User: The target is the ethanolamine utilisation protein EutQ from Alphaproteobacteria.

Target sequence: MKVEKIAGVTTGEIPALPAPNENAQGKDVATANSGGNPLTLGMFRMSKGEALPYSYAFDEFKVVLEGEITVADDQGNSTDFVAGDVMKFGKDTNVTFSTKSSALMVYVAQRDQ

Starting minibinder: MKSEFEKIIEEGKELLEKSGMAKEFKKVIWYVNQAKGLSQEEARRNMKKAFEVIKKVIPGLDIEKALENFDKNYDEWINQ

Advisor: All structures and effects discussed here are predicted by a model rather than measured, so real binding may differ.

User: The first candidate changes the binder's lysine 27 to leucine and leucine 38 to asparagine. Lys27, in helix 2, rests against target Pro20, and Leu38, in a loop, against target Ser55 and Ala57. Is the pair predicted to enhance binding?

Advisor: No, it sharply reduces predicted binding. The model cannot place the binder reliably. Putting a polar amide where leucine packed may be costly, but the effects of the two changes cannot be separated.

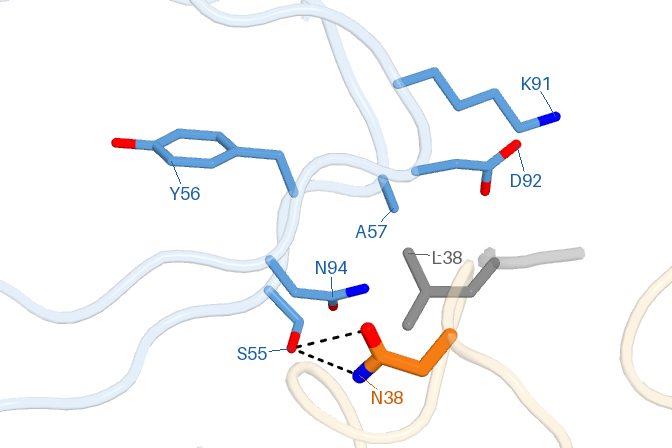
Leucine 38 to asparagine near target Ser55 and Ala57, with the old side chain gray, the new one orange and target residues blue. These views use one predicted model apiece and draw its polar contacts as dashes; some don't hold up in repeat predictions, and the text doesn't count them.

User: Binder Lys23, in helix 2, touches target Pro20 and forms a salt bridge with Glu50. With lysine 23 to glutamate, does the modelled binder still hold on as well?

Advisor: No, it is predicted to hold on far less well, and no dependable bound arrangement emerges. Reversing the charge probably turns attraction to target Glu50 into repulsion.

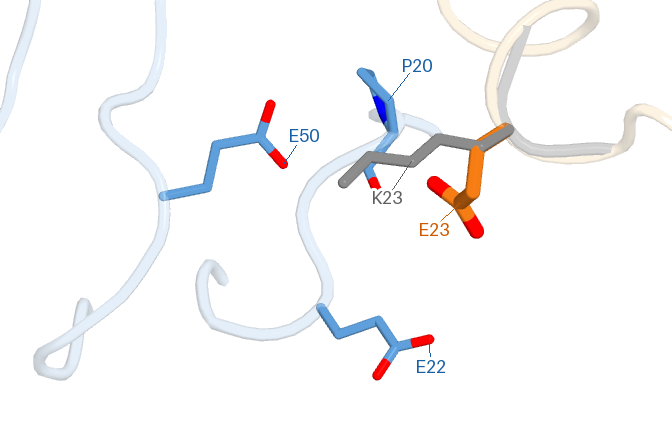
Lysine 23 to glutamate, overlaid on the earlier pose, with target Pro20, Glu22 and Glu50.

User: Binder Gln34, in helix 2, lies against target Tyr54 and hydrogen-bonds to the backbone of Ser55. Should glutamine 34 to tryptophan go into affinity maturation?

Advisor: No; it is expected to undermine binding severely. The binder's placement becomes uncertain, perhaps because the bulky indole cannot fit against this target strand.

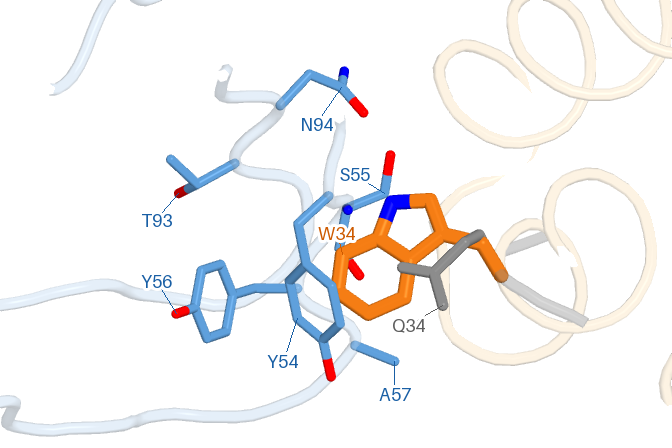
Glutamine 34 to tryptophan, overlaid on the earlier pose, with target Tyr54, Ser55 and Tyr56.

User: Say we engineer in glutamine 34 to methionine and serine 39 to phenylalanine. The binder's loop residue Ser39 hydrogen-bonds to target Asp92 through both backbone and side chain. Predicted gain, loss or no real change?

Advisor: A predicted loss, so the starting design stays. Met34 touches target Tyr54 and Ser55, while Phe39 meets target Lys91 and Asp92 and keeps its backbone bond. Both positions give up side-chain hydrogen bonding, and either could be responsible.

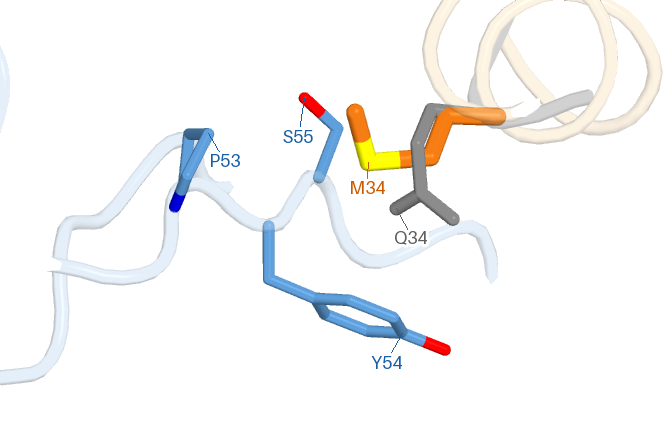
Glutamine 34 to methionine beside target Pro53, Tyr54 and Ser55.

User: Next come isoleucine 29 to threonine and glutamate 42 to asparagine. Ile29, in helix 2, has no steady target contact. Glu42, in helix 3, touches target Asp92, hydrogen-bonds to Asn94 and sits near Asp74. Does this enhance predicted binding?

Advisor: Yes, predicted binding improves, and both changes enter the best design so far. Asn42 hydrogen-bonds to target Asn94 and to Asp92, including its backbone, and binder Arg45 now touches Asn94. Thr29 still makes no steady contact. Removing a negative charge beside the target's aspartates is the likely benefit, though neither change is tested alone.

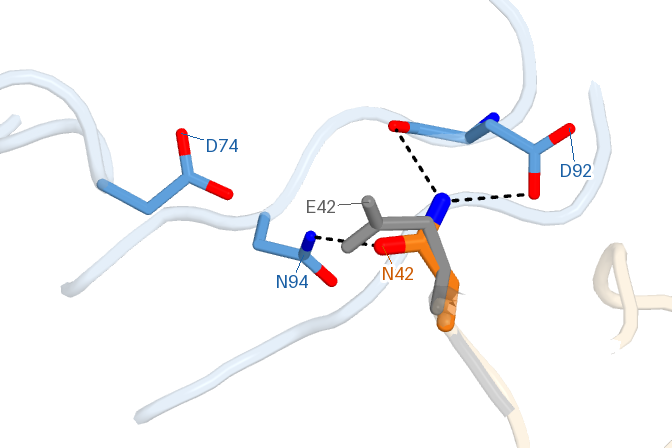
Glutamate 42 to asparagine among target Asp74, Asp92 and Asn94.

User: In that design's helix 3, Arg45 touches target Asn94 and Asn46 hydrogen-bonds to target Ser55. With arginine 45 to aspartate and asparagine 46 to aspartate, is it expected to hold on as well?

Advisor: No, its predicted hold weakens. Asp46 keeps the Ser55 bond, but Asp45 has no steady partner. Binder Tyr31 also leaves target Pro53, and Asn42 loses its bond to the target's Asp92 backbone. This acidic patch plausibly repels the added carboxylates.

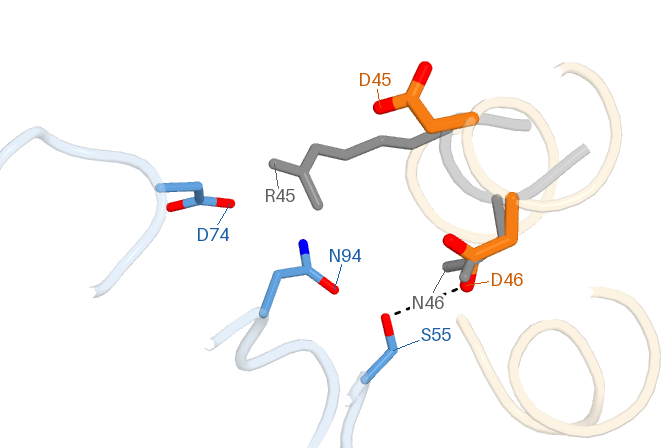
Arginine 45 and asparagine 46 to aspartate, with target Ser55, Asp74 and Asn94.

User: Should glutamine 34 to tryptophan with leucine 38 to threonine go into affinity maturation? Between them, the old residues cover target Tyr54, Ser55 and Ala57.

Advisor: No; predicted binding falls steeply, with no trustworthy complex. Trp34 is already damaging alone in the starting design, so this says little about Thr38.

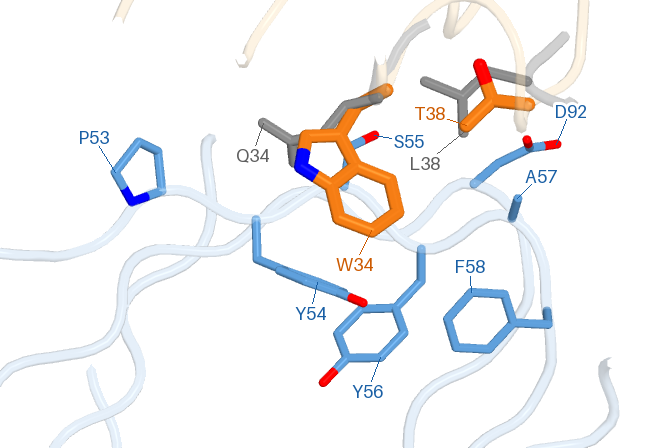
Glutamine 34 to tryptophan and leucine 38 to threonine along target Pro53 to Phe58.

User: Say we introduce lysine 26 to leucine and leucine 38 to histidine. Lys26, in helix 2, leans on target Pro20, and Leu38 on target Ser55 and Ala57. Gain, loss or no real change in the model?

Advisor: A large predicted loss. Leu26 touches target Ala19 and Pro20. His38 lies along target Ser55 to Ala57, hydrogen-bonding to that stretch's backbone and to Asp92, and binder Arg45 gains a salt bridge to target Asp74. However, binder Tyr31 loses target Pro53, and binder Ser39 loses its side-chain bond to Asp92. Histidine may compete with Ser39, and its new bonds may not repay the cost of burying a polar ring.

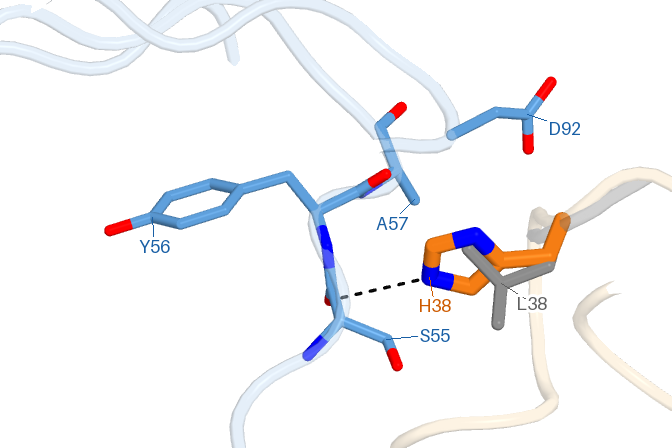
Leucine 38 to histidine with target Ser55, Tyr56, Ala57 and Asp92.

User: Binder Asn42 bonds to target Asp92 and Asn94, and binder Arg45 touches Asn94. Do asparagine 42 to valine and arginine 45 to lysine enhance modelled binding?

Advisor: Yes, modelled binding strengthens, and both are carried forward. Val42 rests on target Asp92, and Lys45 forms a salt bridge with target Asp74. Binder Gln34 also gains packing against target Ser55, and the backbone of binder Gly37 bonds to target Lys91. Charge pairing and a closer fit may outweigh the lost hydrogen bonds, but the credit belongs to the pair.

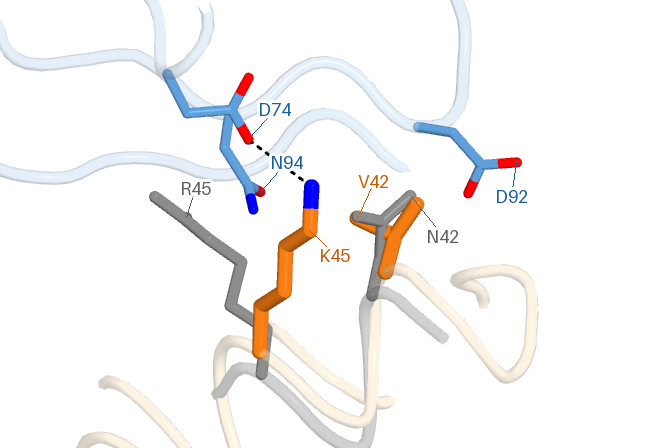
Asparagine 42 to valine and arginine 45 to lysine facing target Asp74, Asp92 and Asn94.

User: Binder Gln34 now touches target Tyr54 and Ser55 and still bonds to the Ser55 backbone. With glutamine 34 to leucine, is the predicted hold as good?

Advisor: Yes, and it is predicted to be even better, so Leu34 joins the best design so far. It touches the same residues without the hydrogen bond. A compact, branched hydrophobic side chain probably suits the surface by target Tyr54. Methionine makes similar contacts, but its result is entangled with Phe39.

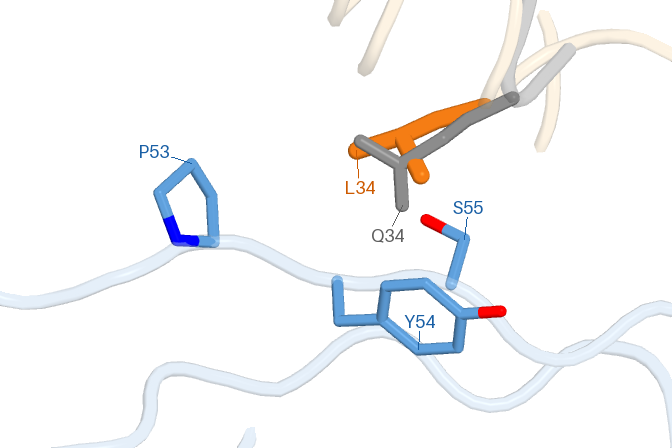
Glutamine 34 to leucine against target Pro53, Tyr54 and Ser55.

User: Binder Trp30, in helix 2, contacts target Pro18, Ala19, Pro20, Leu52 and Tyr54 and hydrogen-bonds to the Pro53 backbone. Leu38 still covers target Ser55 and Ala57. Should tryptophan 30 to leucine with leucine 38 to isoleucine go forward?

Advisor: No; the pair is expected to undermine binding badly, and the binder finds no convincing position. Leucine can neither span the indole's broad hydrophobic site nor donate its hydrogen bond. That is the likely cause, although Ile38 may contribute.

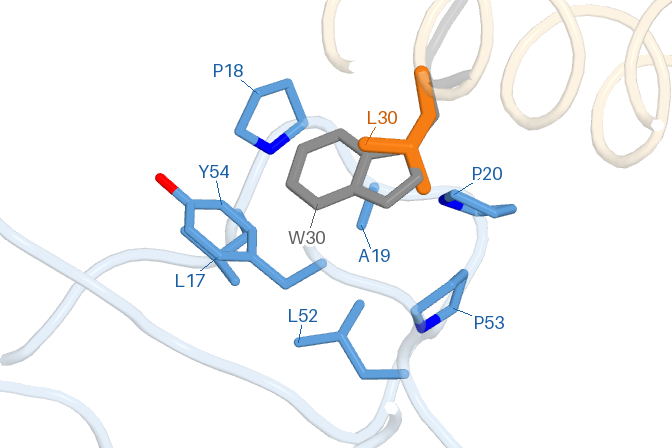
Tryptophan 30 to leucine, overlaid on the earlier pose, with target Pro18 to Pro20 and Leu52 to Tyr54.

User: Say we make lysine 27 to isoleucine. In the best design so far, Lys27 touches target Pro20 and pairs with Glu50. Predicted gain, loss or no real change?

Advisor: No real change is predicted, so Lys27 stays. Ile27 keeps the Pro20 contact without the salt bridge, suggesting that this bridge is dispensable or that hydrophobic packing makes up for it.

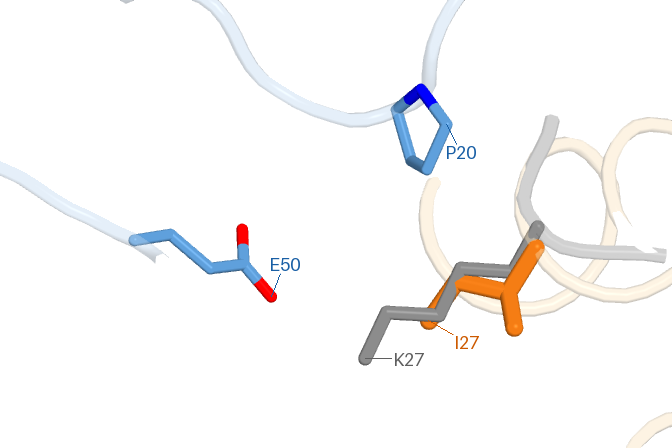
Lysine 27 to isoleucine near target Pro20 and Glu50.

User: Binder Asn46 now hydrogen-bonds to both Ser55 and Asn94 of the target. Does asparagine 46 to histidine enhance predicted binding?

Advisor: No, predicted binding drops greatly. His46 keeps both partners and presses against Ser55, but binder Leu34 loses its Ser55 contact, and the salt bridges of binder Lys27 and Lys45 disappear. The larger ring may push the binder out of its close fit.

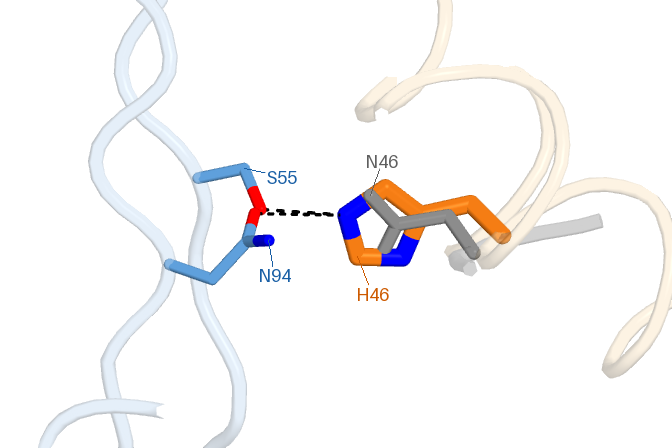
Asparagine 46 to histidine with target Ser55 and Asn94.

User: With asparagine 46 to threonine at that same site, does the modelled binder hold on as well?

Advisor: No, it is expected to hold on less well. Thr46 only grazes target Ser55 and Asn94, probably because its hydroxyl lacks the amide's reach.

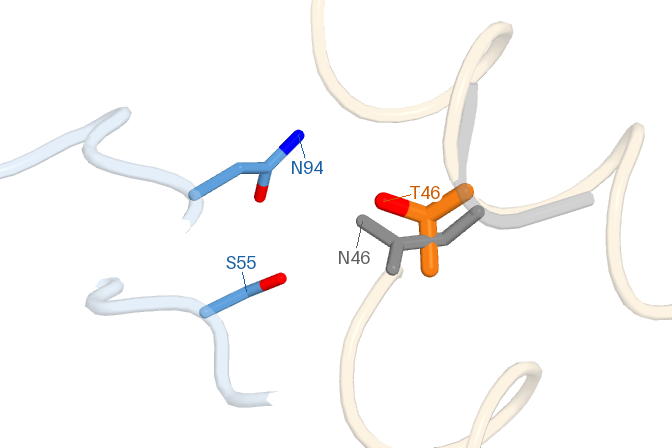
Asparagine 46 to threonine beside target Ser55 and Asn94.

User: Should asparagine 46 to serine, again replacing that hydrogen-bonded amide, go into affinity maturation?

Advisor: No; computed binding is far weaker, with no reliable pose to inspect. Serine is presumably also too short to link target Ser55 and Asn94, and it fills less space than threonine.

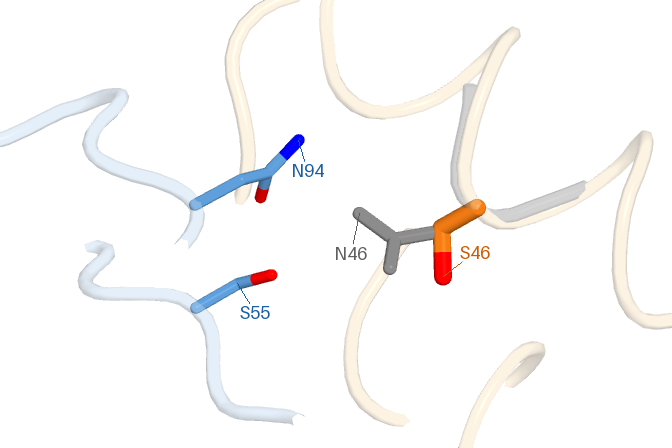
Asparagine 46 to serine, overlaid on the earlier pose, with target Ser55 and Asn94.

User: Say we combine lysine 26 to glycine with asparagine 46 to tyrosine. Lys26 touches target Pro20, and Asn46 links target Ser55 and Asn94. Expected gain, loss or no real change?

Advisor: A large expected loss, and the model settles on no clear complex. Tyrosine may crowd the site, while glycine removes a packing side chain and could loosen helix 2. Their shares are unknown.

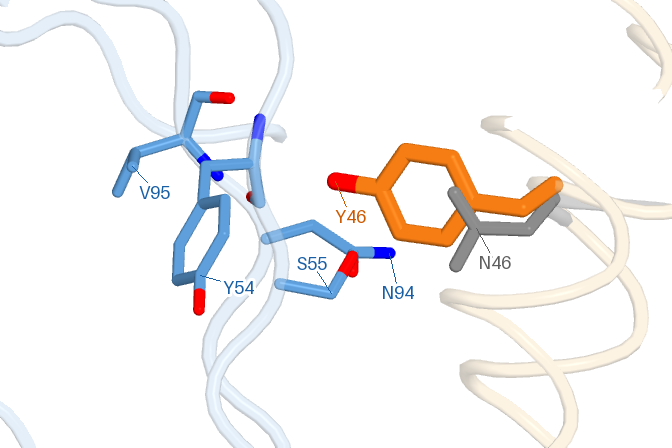
Asparagine 46 to tyrosine, overlaid on the earlier pose, with target Tyr54, Ser55, Asn94 and Val95.

User: Binder Val42 rests on target Asp92, a helical turn from binder Asn46 and its hydrogen bonds. Do valine 42 to methionine and asparagine 46 to phenylalanine enhance predicted binding?

Advisor: No, they reduce predicted binding drastically and leave the docking uncertain. Phenylalanine adds bulk and cannot replace the amide's bonds, which fits the other results at position 46, though Met42 could also matter.

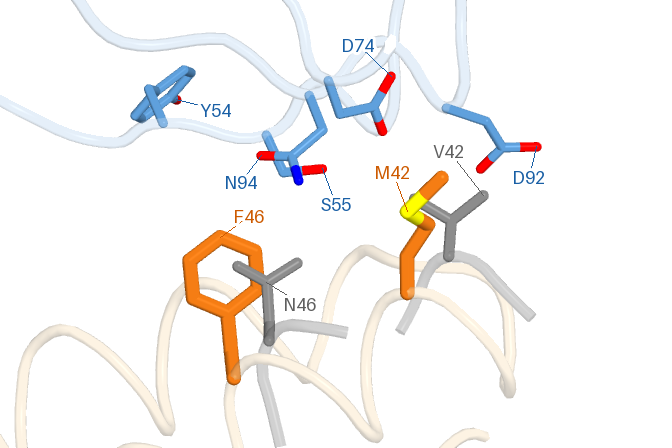
Valine 42 to methionine and asparagine 46 to phenylalanine near target Ser55, Asp92 and Asn94.

User: Consider lysine 26 to isoleucine and leucine 38 to phenylalanine, replacing the side chains on target Pro20 and on Ser55 and Ala57. Is the binder predicted to hold on as well?

Advisor: No, its predicted hold is much weaker, without a credible bound structure. The aromatic ring may be too large for leucine's place, but an effect of Ile26 cannot be excluded.

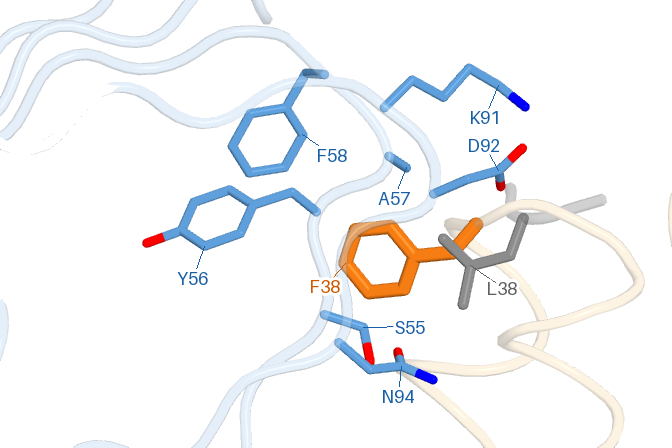
Leucine 38 to phenylalanine, overlaid on the earlier pose, with target Ser55, Ala57, Lys91 and Asp92.

User: Which design comes out best overall?

Advisor: The one carrying isoleucine 29 to threonine, glutamine 34 to leucine, glutamate 42 to valine and arginine 45 to lysine. Its interface is confidently modelled, and it is predicted to bind far better than the start.

Final sequence: MKSEFEKIIEEGKELLEKSGMAKEFKKVTWYVNLAKGLSQEVARKNMKKAFEVIKKVIPGLDIEKALENFDKNYDEWINQ

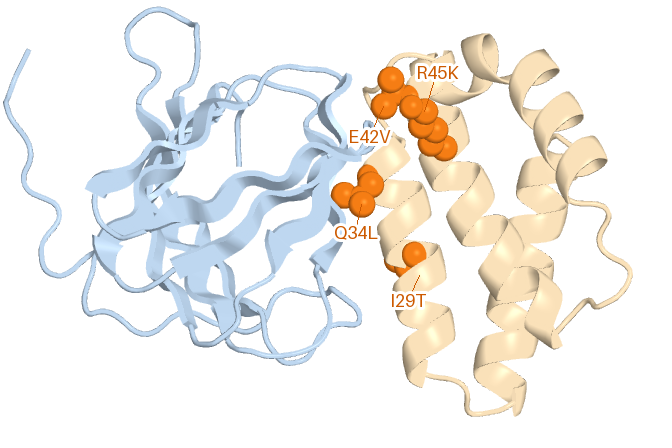
The whole final complex, with the target pale blue, the binder pale orange and side chains that differ from the start as orange spheres.

User: What does this target want from a binder?

Advisor: Along binder helix 2, the predictions favor Trp30 spanning the target's Pro18 to Pro20 loop and the neighbouring strand, Tyr31 on target Pro53, and a medium hydrophobic residue, Leu34, on target Tyr54. They favor a positive Lys23 opposite target Glu50, whereas position 27 also tolerates isoleucine.

In the binder's loop, they favor keeping Leu38, with Gly37 and Ser39 hydrogen-bonding to target Lys91 and Asp92. The evidence for Leu38 and Ser39, like that for Lys26 and Trp30, comes only from paired changes.

In helix 3, they favor Val42 together with Lys45 against the target's Asp92 and Asp74, and the amide of Asn46 linking target Ser55 and Asn94.

The things to avoid, by these predictions, are negative charges facing the target's acidic residues, tryptophan at 34, and shorter or bulkier side chains at 46. Extra local contacts are no guarantee of improvement when others are lost across the interface.